Designing a minibinder against a streptococcal DUF1934 protein

The target is a DUF1934 domain-containing protein from Streptococcus: MKIIIDNKIMMDQDIDMVHEEAHGEYKEKGDFSYLIYTNSEKERVILKFNASELTVTRFSKPQSIMKFEKDTFAPAQIPSPVGLQRLVTKTTQFALNQGDQELILHYQLLSHPEAEEALADYQMRLRWEA

The starting binder has 73 residues: QSLAEMAEELRKLIAEVEKYPDERARELAREARAALAELEEGEAEDSEAAQRRLARLKRRAFQIYLKHWFRRR

Backbone model:
């Protein structure tokens, strides 16, 4: 299974375009789809998703867990040099096309739900193909 | 938060951002050093202004960290 991730990262004055390809596994269990791969930092990554939510678990030390829920806020934890950072995602677009094997995710990363400014904006496209 | 605590946070911030090979990290390190010098020389603004300046520097440092974190998915 080939996994393709395109991510547009927008922070204040900066725009970064990141393209990543990996080989991994695709599984379905219950109402969820799973993509499992190893990233360029040699960390295991698990993407658990359906039509309305995504959980990204990145097995860093300590691990990162980012949740995304269609059109709402969800918790995110990201390790940093000063400890585990508890942040919030605000999902502005969540579109799963199972037939095309594609997930479109647009979100903001916030320090808390009422933050006046986002830390960053993201536009991500996830694809998987045999 | 005391002036000594703010100075220590600035030193840690400088050490962290200098690890990154980009111009925004160098610019932030220079600003943090200027803020640290003002605190150590007793020329800083009032405590609230110094805390607000530190908060802005920490936010920018964290954004630089996040940029590098997400470049390595």

The site lies mostly on the target's strands. It combines hydrophobic residues, including I5, V56, M66, I78, L109 and M124, with acidic D14, D16 and E20 and a loop bearing P81 and V82. The binder meets it mainly through its third helix and the short tail that follows. All structures and binding effects described here are computed, and none has been measured. Each design makes changes to the working design, the best binder so far.

Design 1 makes E43D and F70W, and computed binding goes down. Binder E43, in a loop, has no steady target contact, while F70, on the third helix, rests against target M66, I78, L109 and Y122. Tryptophan may be too bulky there, but the variant cannot be placed reliably, so the cause is uncertain.

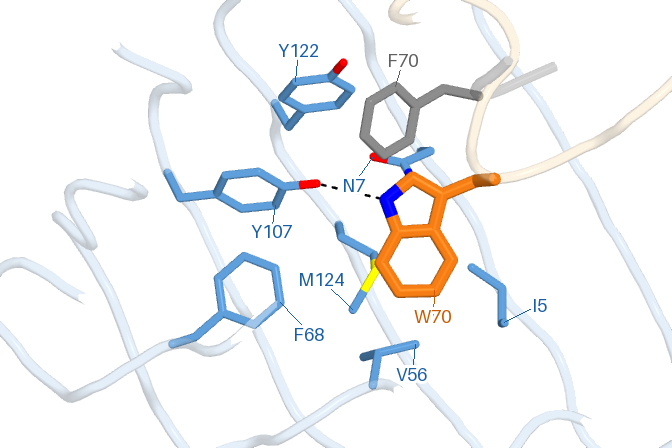
F70W near target V56, Y107 and Y122, with the old side chain gray, the new one orange and target residues blue. Throughout, dashed lines are the polar contacts of just the one model drawn; the text follows the consensus of the predictions, so the two can differ.

With K67R and R73W, design 2 sends computed binding up. At the tail's tip, R73 only grazes the target, whereas tryptophan settles against target I5, L54, V56, F68, Y107 and M124, and its backbone hydrogen-bonds to E20, Y37 and N39. Binder R67, on the third helix, touches target M11 and D16 but lacks lysine's salt bridge to D14. Filling a hydrophobic pocket plausibly helps, though neither change is tested alone. Both enter the working design.

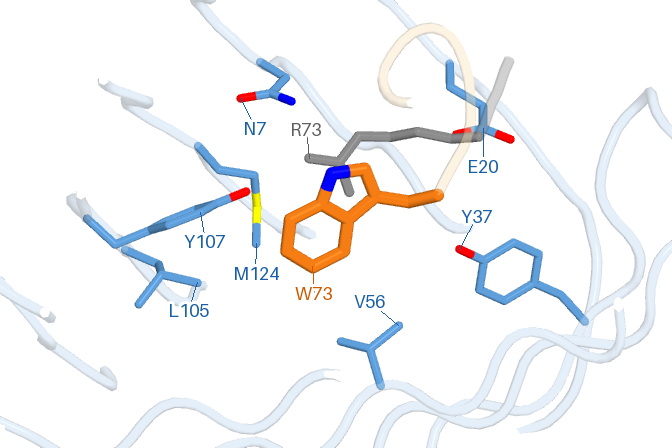
R73W among target Y37, V56, Y107 and M124.

Design 3 pairs Y65Q with F70N, and computed binding drops sharply. On the third helix, glutamine keeps tyrosine's hydrogen bond to the target P79 backbone but stops packing against P79 and P81. Asparagine reaches only target Y122. Polar amides seem poor substitutes for the rings' broad surfaces, and neither is kept.

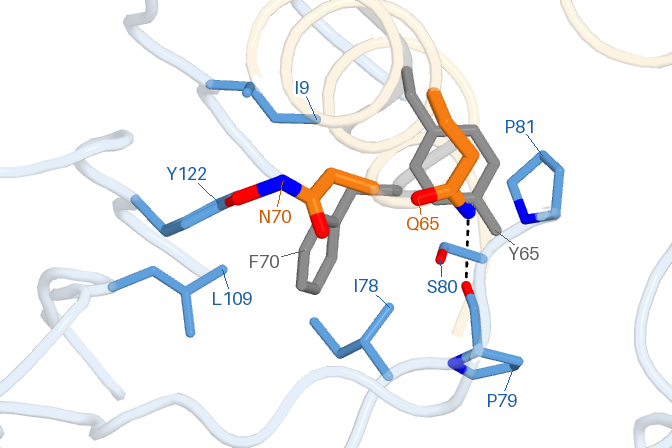
F70N and Y65Q beside target I78, P79, P81 and Y122.

L66F and W73F, in design 4, take computed binding far down. F73 keeps the backbone hydrogen bonds but no longer reaches target L54, F68 or Y107. On the third helix, F66 gains target L87, while neighboring binder F62 loses target L87 and L119. One ring may underfill its pocket while the other displaces a neighbor.

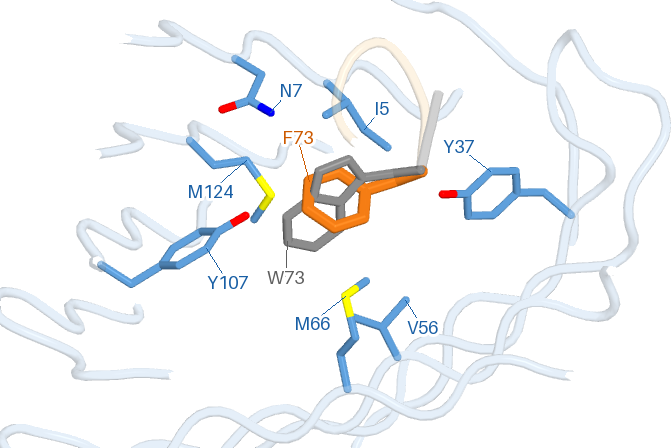
W73F among target I5, V56, M66 and M124.

Design 5 carries F70L and R71F, and computed binding falls steeply. Leucine retains target M66 and Y122 but gives up I78 and L109. In the tail, F71 lies against target I9, D16 and V18, where arginine made only glancing contact. That extra packing does not rescue the pair, perhaps because it puts a nonpolar ring against an acid.

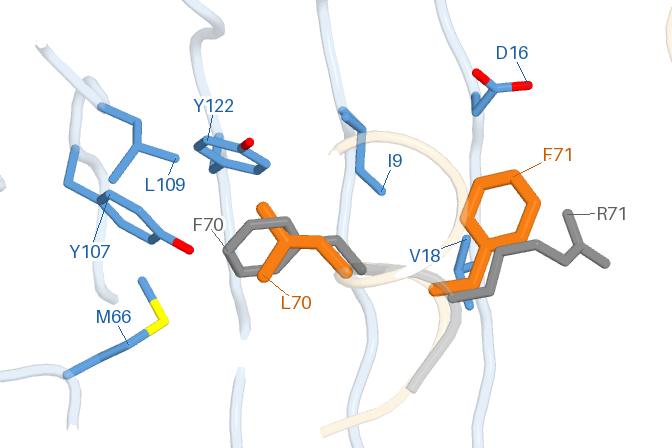
F70L and R71F near target I9, D16, M66 and Y122.

In design 6, R59Y and L66V lower computed binding. Binder R59, on the third helix, forms a salt bridge with target E117 and a hydrogen bond to the A118 backbone; tyrosine trades both for contact with L119. Valine keeps target L109 and gains L87 but loses I78 and L119, possibly through its shorter reach. Design 2 remains the working design.

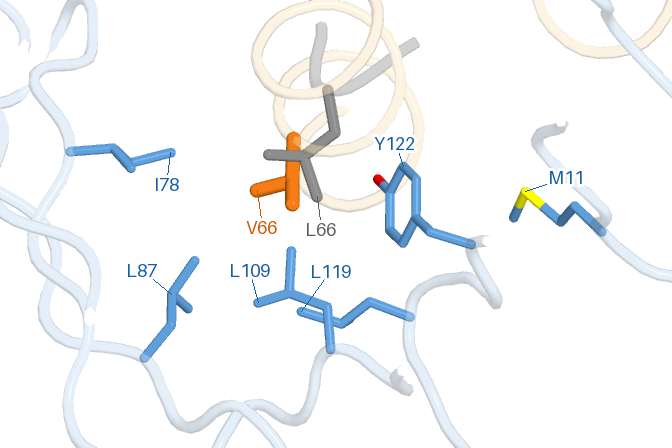
L66V among target I78, L87, L109 and L119.

Design 7 introduces L13M and W69R, and computed binding goes up. On the first helix, methionine reaches target P81 and V82, where leucine had no steady contact, and binder E9 and K12 also meet V82. On the third helix, R69 keeps a backbone hydrogen bond to target R58 but sheds tryptophan's packing and brings like charges together. Those contacts do not explain a gain, so the broader hold on the loop may be compensating. Both changes are carried forward.

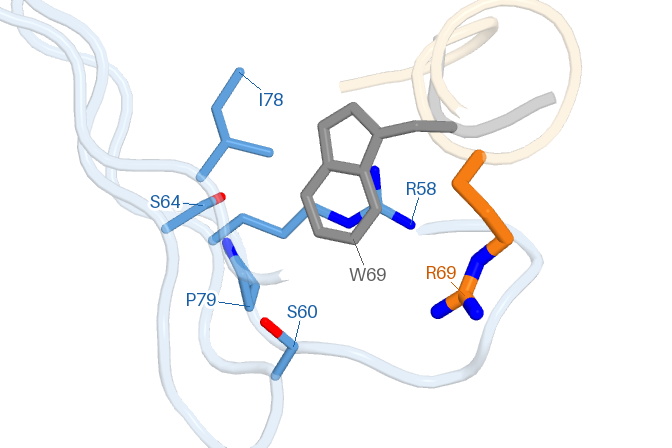
W69R beside target R58, S60, I78 and P79.

Design 8 tries E9K and Y65R, and computed binding goes down markedly. R65 hydrogen-bonds to target Q85 but abandons P79 and P81, and binder positions 9, 12 and 13 all let go of target V82. A flexible, charged side chain probably matches the prolines less well than a flat ring does.

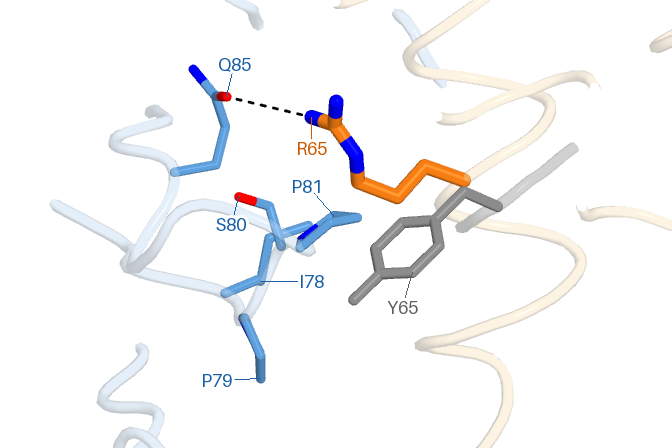
Y65R near target P79, S80, P81 and Q85.

Q63Y and R71L make up design 9, whose computed binding is far lower. In the working design, Q63 on the third helix hydrogen-bonds to the target L119 backbone, and R71 now forms a salt bridge with target D16. Leucine cannot supply that charge, but with no dependable model of this complex, the new contacts are unknown.

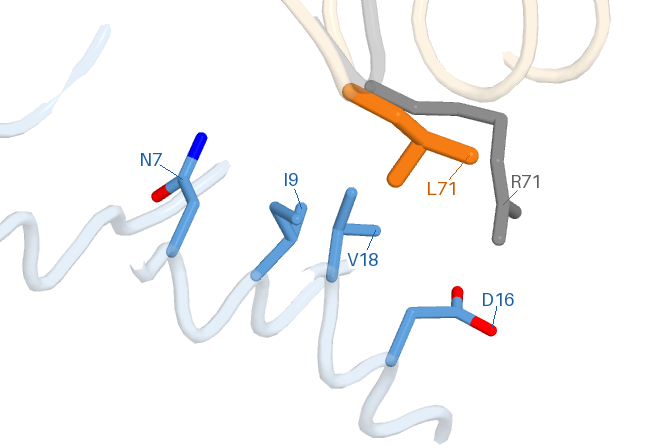
R71L near target N7, I9, D16 and V18.

Design 10 combines E41D with W73R, and computed binding plunges. Binder E41, on the second helix, has no lasting target contact, while W73 sits among target L47, L54, V56, L105 and M124. Offering this greasy pocket a charge is the likelier problem, although the variant's placement is uncertain.

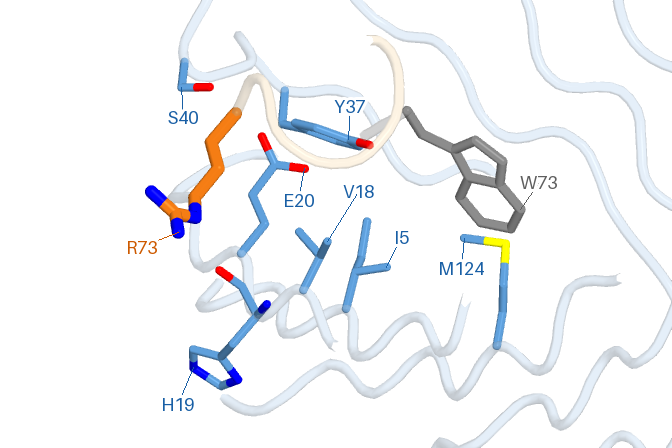
W73R, laid onto the earlier design's pose, near target I5, E20, Y37 and M124.

With E9K and R67P in design 11, computed binding declines. This time K9 still touches target V82. Proline contacts target I9 and M11 but forfeits the salt bridge that R67 now makes with target D16. Lacking a backbone amide hydrogen, it may also strain the helix.

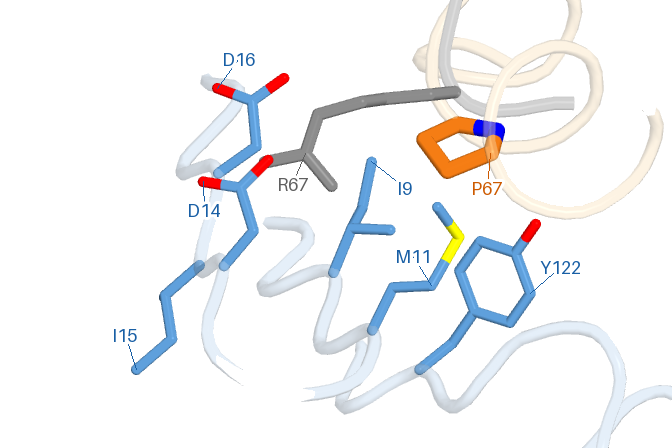
R67P beside target I9, M11, D14 and D16.

Design 12 makes Y65E and R67N, and computed binding goes a long way down. Glutamate keeps only target P81, losing the hydrogen bond to P79, and asparagine keeps only M11, losing D14 and D16. The first helix also sheds loop contacts. Removing a positive charge and adding a negative one may be costly at a site with so many acids.

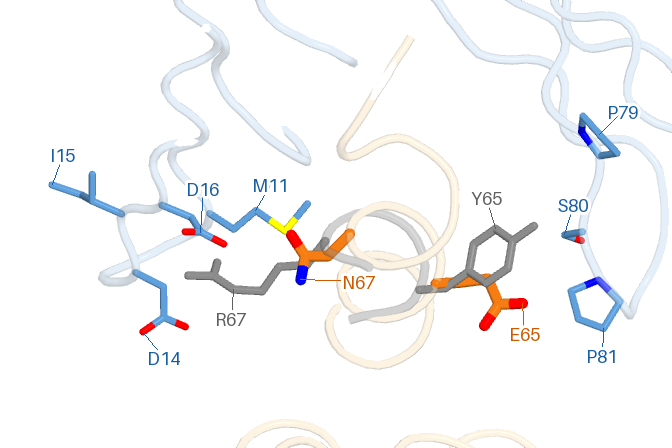
R67N and Y65E near target M11, D16, P79 and P81.

F62V and L66F, in design 13, cut computed binding heavily. Binder F62 spans target Q85, L87 and L119, but valine reaches only Q85. F66 adds target M11, I78 and L87 to leucine's contact with L109, while the first helix loses loop contacts. As in design 4, extra bulk at 66 may disturb the fit elsewhere.

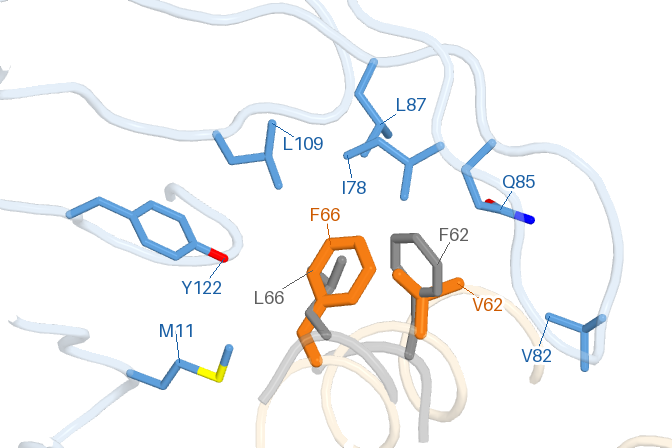
L66F and F62V among target I78, Q85, L87 and L109.

Design 14 brings Q63H and R67H, and computed binding drops substantially. H63 touches target M11 instead of bonding to the L119 backbone. H67 stays against target M11 and D14 but loses the D16 salt bridge, as might be expected of a shorter, mostly neutral side chain.

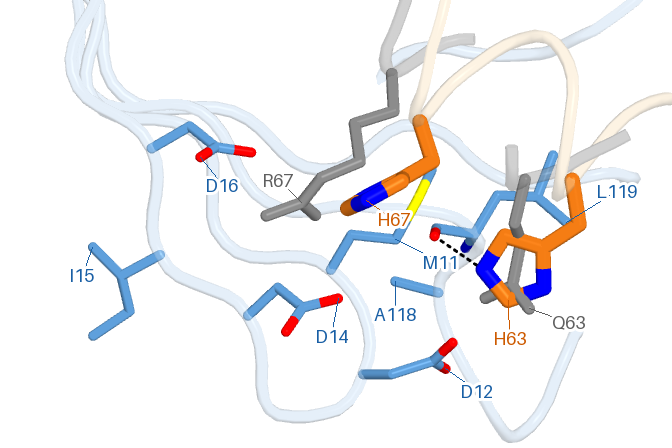
R67H and Q63H near target M11, D14, D16 and L119.

In design 15, Y65H and R72M send computed binding down. Histidine preserves the hydrogen bond to target P79 and contact with S80 and P81, but no longer lies against P79. In the tail, methionine touches target I5 and E20 and loses the hydrogen bonds to S40 and R58. Those polar links may matter, though first-helix contacts slip too.

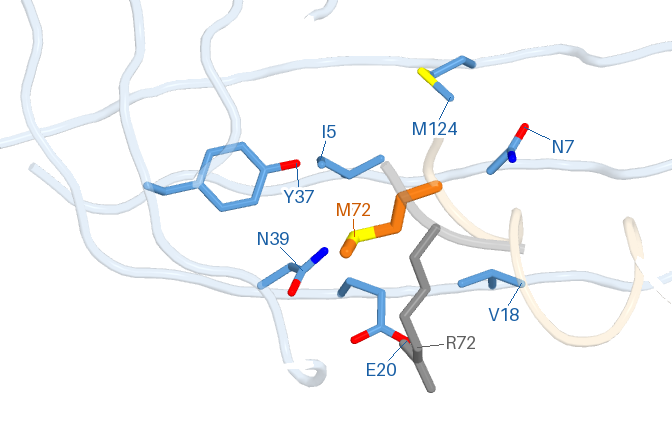
R72M near target I5, V18 and E20.

Design 16 has M13L and F70D, and computed binding falls. Restoring leucine removes position 13's contact with target P81 and V82. Aspartate hydrogen-bonds to target Y122 but gives up phenylalanine's packing, now against S64, I78 and P79. Lost nonpolar contact at either position could be responsible, and design 7 remains the working design.

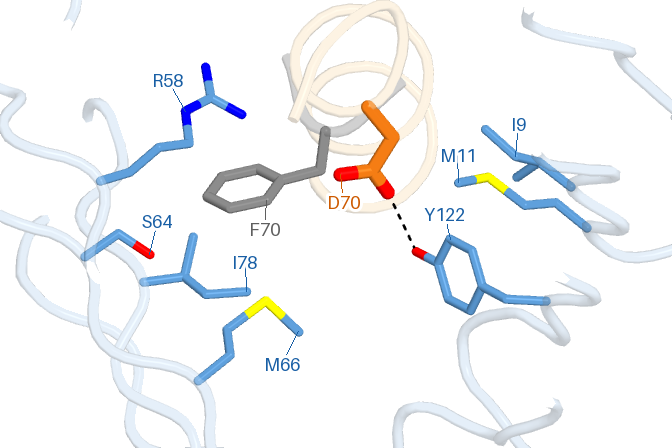
F70D among target S64, M66, I78 and Y122.

L28V and K58F give design 17, and computed binding rises. Position 28, on the second helix, has no steady target contact before or after. On the third helix, F58 meets target V82, which lysine did not, and binder L66 gains contact with target L87 and a backbone hydrogen bond to Y122. Covering the nonpolar valine is a plausible benefit, though L28V could act within the binder. Both join the working design.

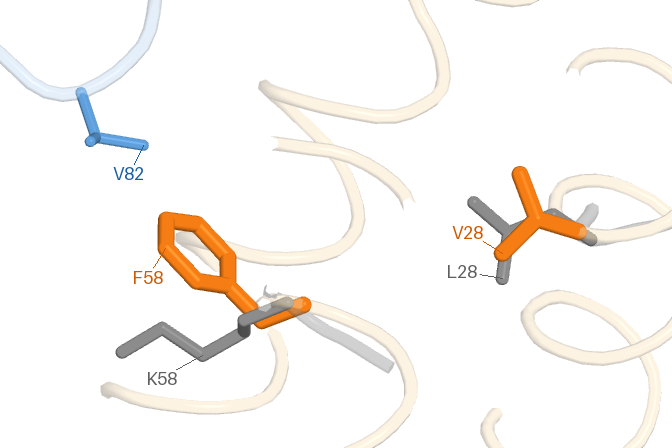
K58F and L28V, shown with target V82.

Design 18 makes F62Y and W73R, and computed binding goes down. Tyrosine keeps target Q85 and L119 but loses L87. Arginine makes a backbone hydrogen bond to target Y37 and none of tryptophan's hydrophobic contacts, again suggesting that the pocket prefers a large ring. Neither change is kept.

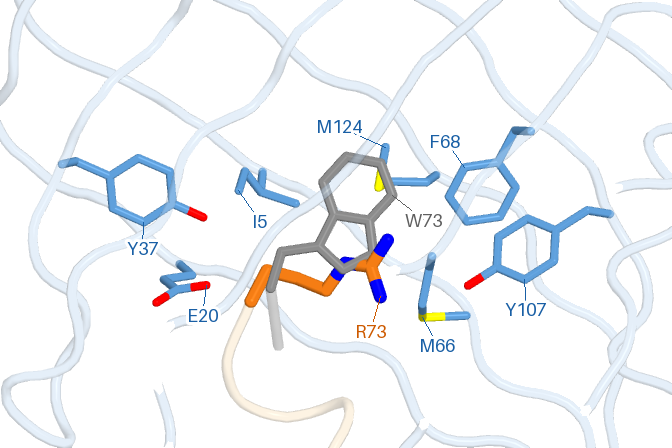
W73R near target I5, Y37, F68 and M124.

The best overall is design 17, which carries L13M, L28V, K58F, K67R, W69R and R73W. Its computed binding is far above that of the start, and its interface is modelled with confidence. Its sequence is: QSLAEMAEELRKMIAEVEKYPDERAREVAREARAALAELEEGEAEDSEAAQRRLARLFRRAFQIYLRHRFRRW

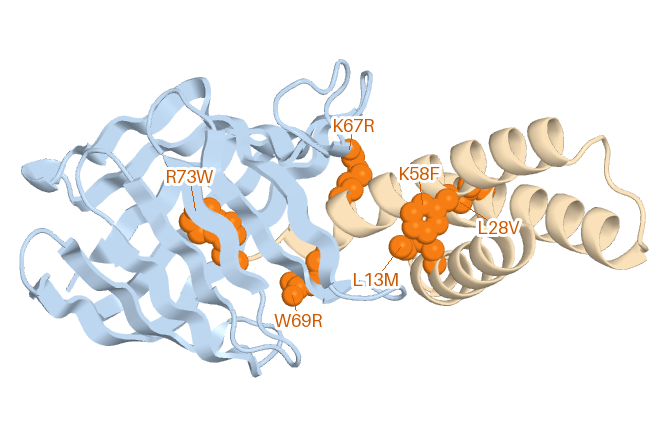
The whole final complex, with the target pale blue, the binder pale orange and side chains that differ from the start as orange spheres.

The predictions favor a binder whose third helix and tail cover the target's hydrophobic strands, although the paired changes make each position's preference an inference. They favor binder W73 in the pocket around target I5, V56 and M124, binder F70 against target M66 and I78, and binder F62 and a medium-sized L66 by target L87 and L119. At the target's P79 to V82 stretch, they favor binder Y65, which offers both a ring and a hydrogen bond, supported by nonpolar M13 and F58.

Around this core, the predictions favor long polar side chains: binder arginines at 59 near target E117, at 67 and 71 near target D16, and at 72 near target E20 and S40, with glutamine retained at 63. Binder position 69 tolerates arginine in place of a ring. The predictions argue against removing those positive charges, putting proline at 67, making 66 larger or smaller, or replacing the rings at 62, 65, 70 and 73, even with the other aromatics tried.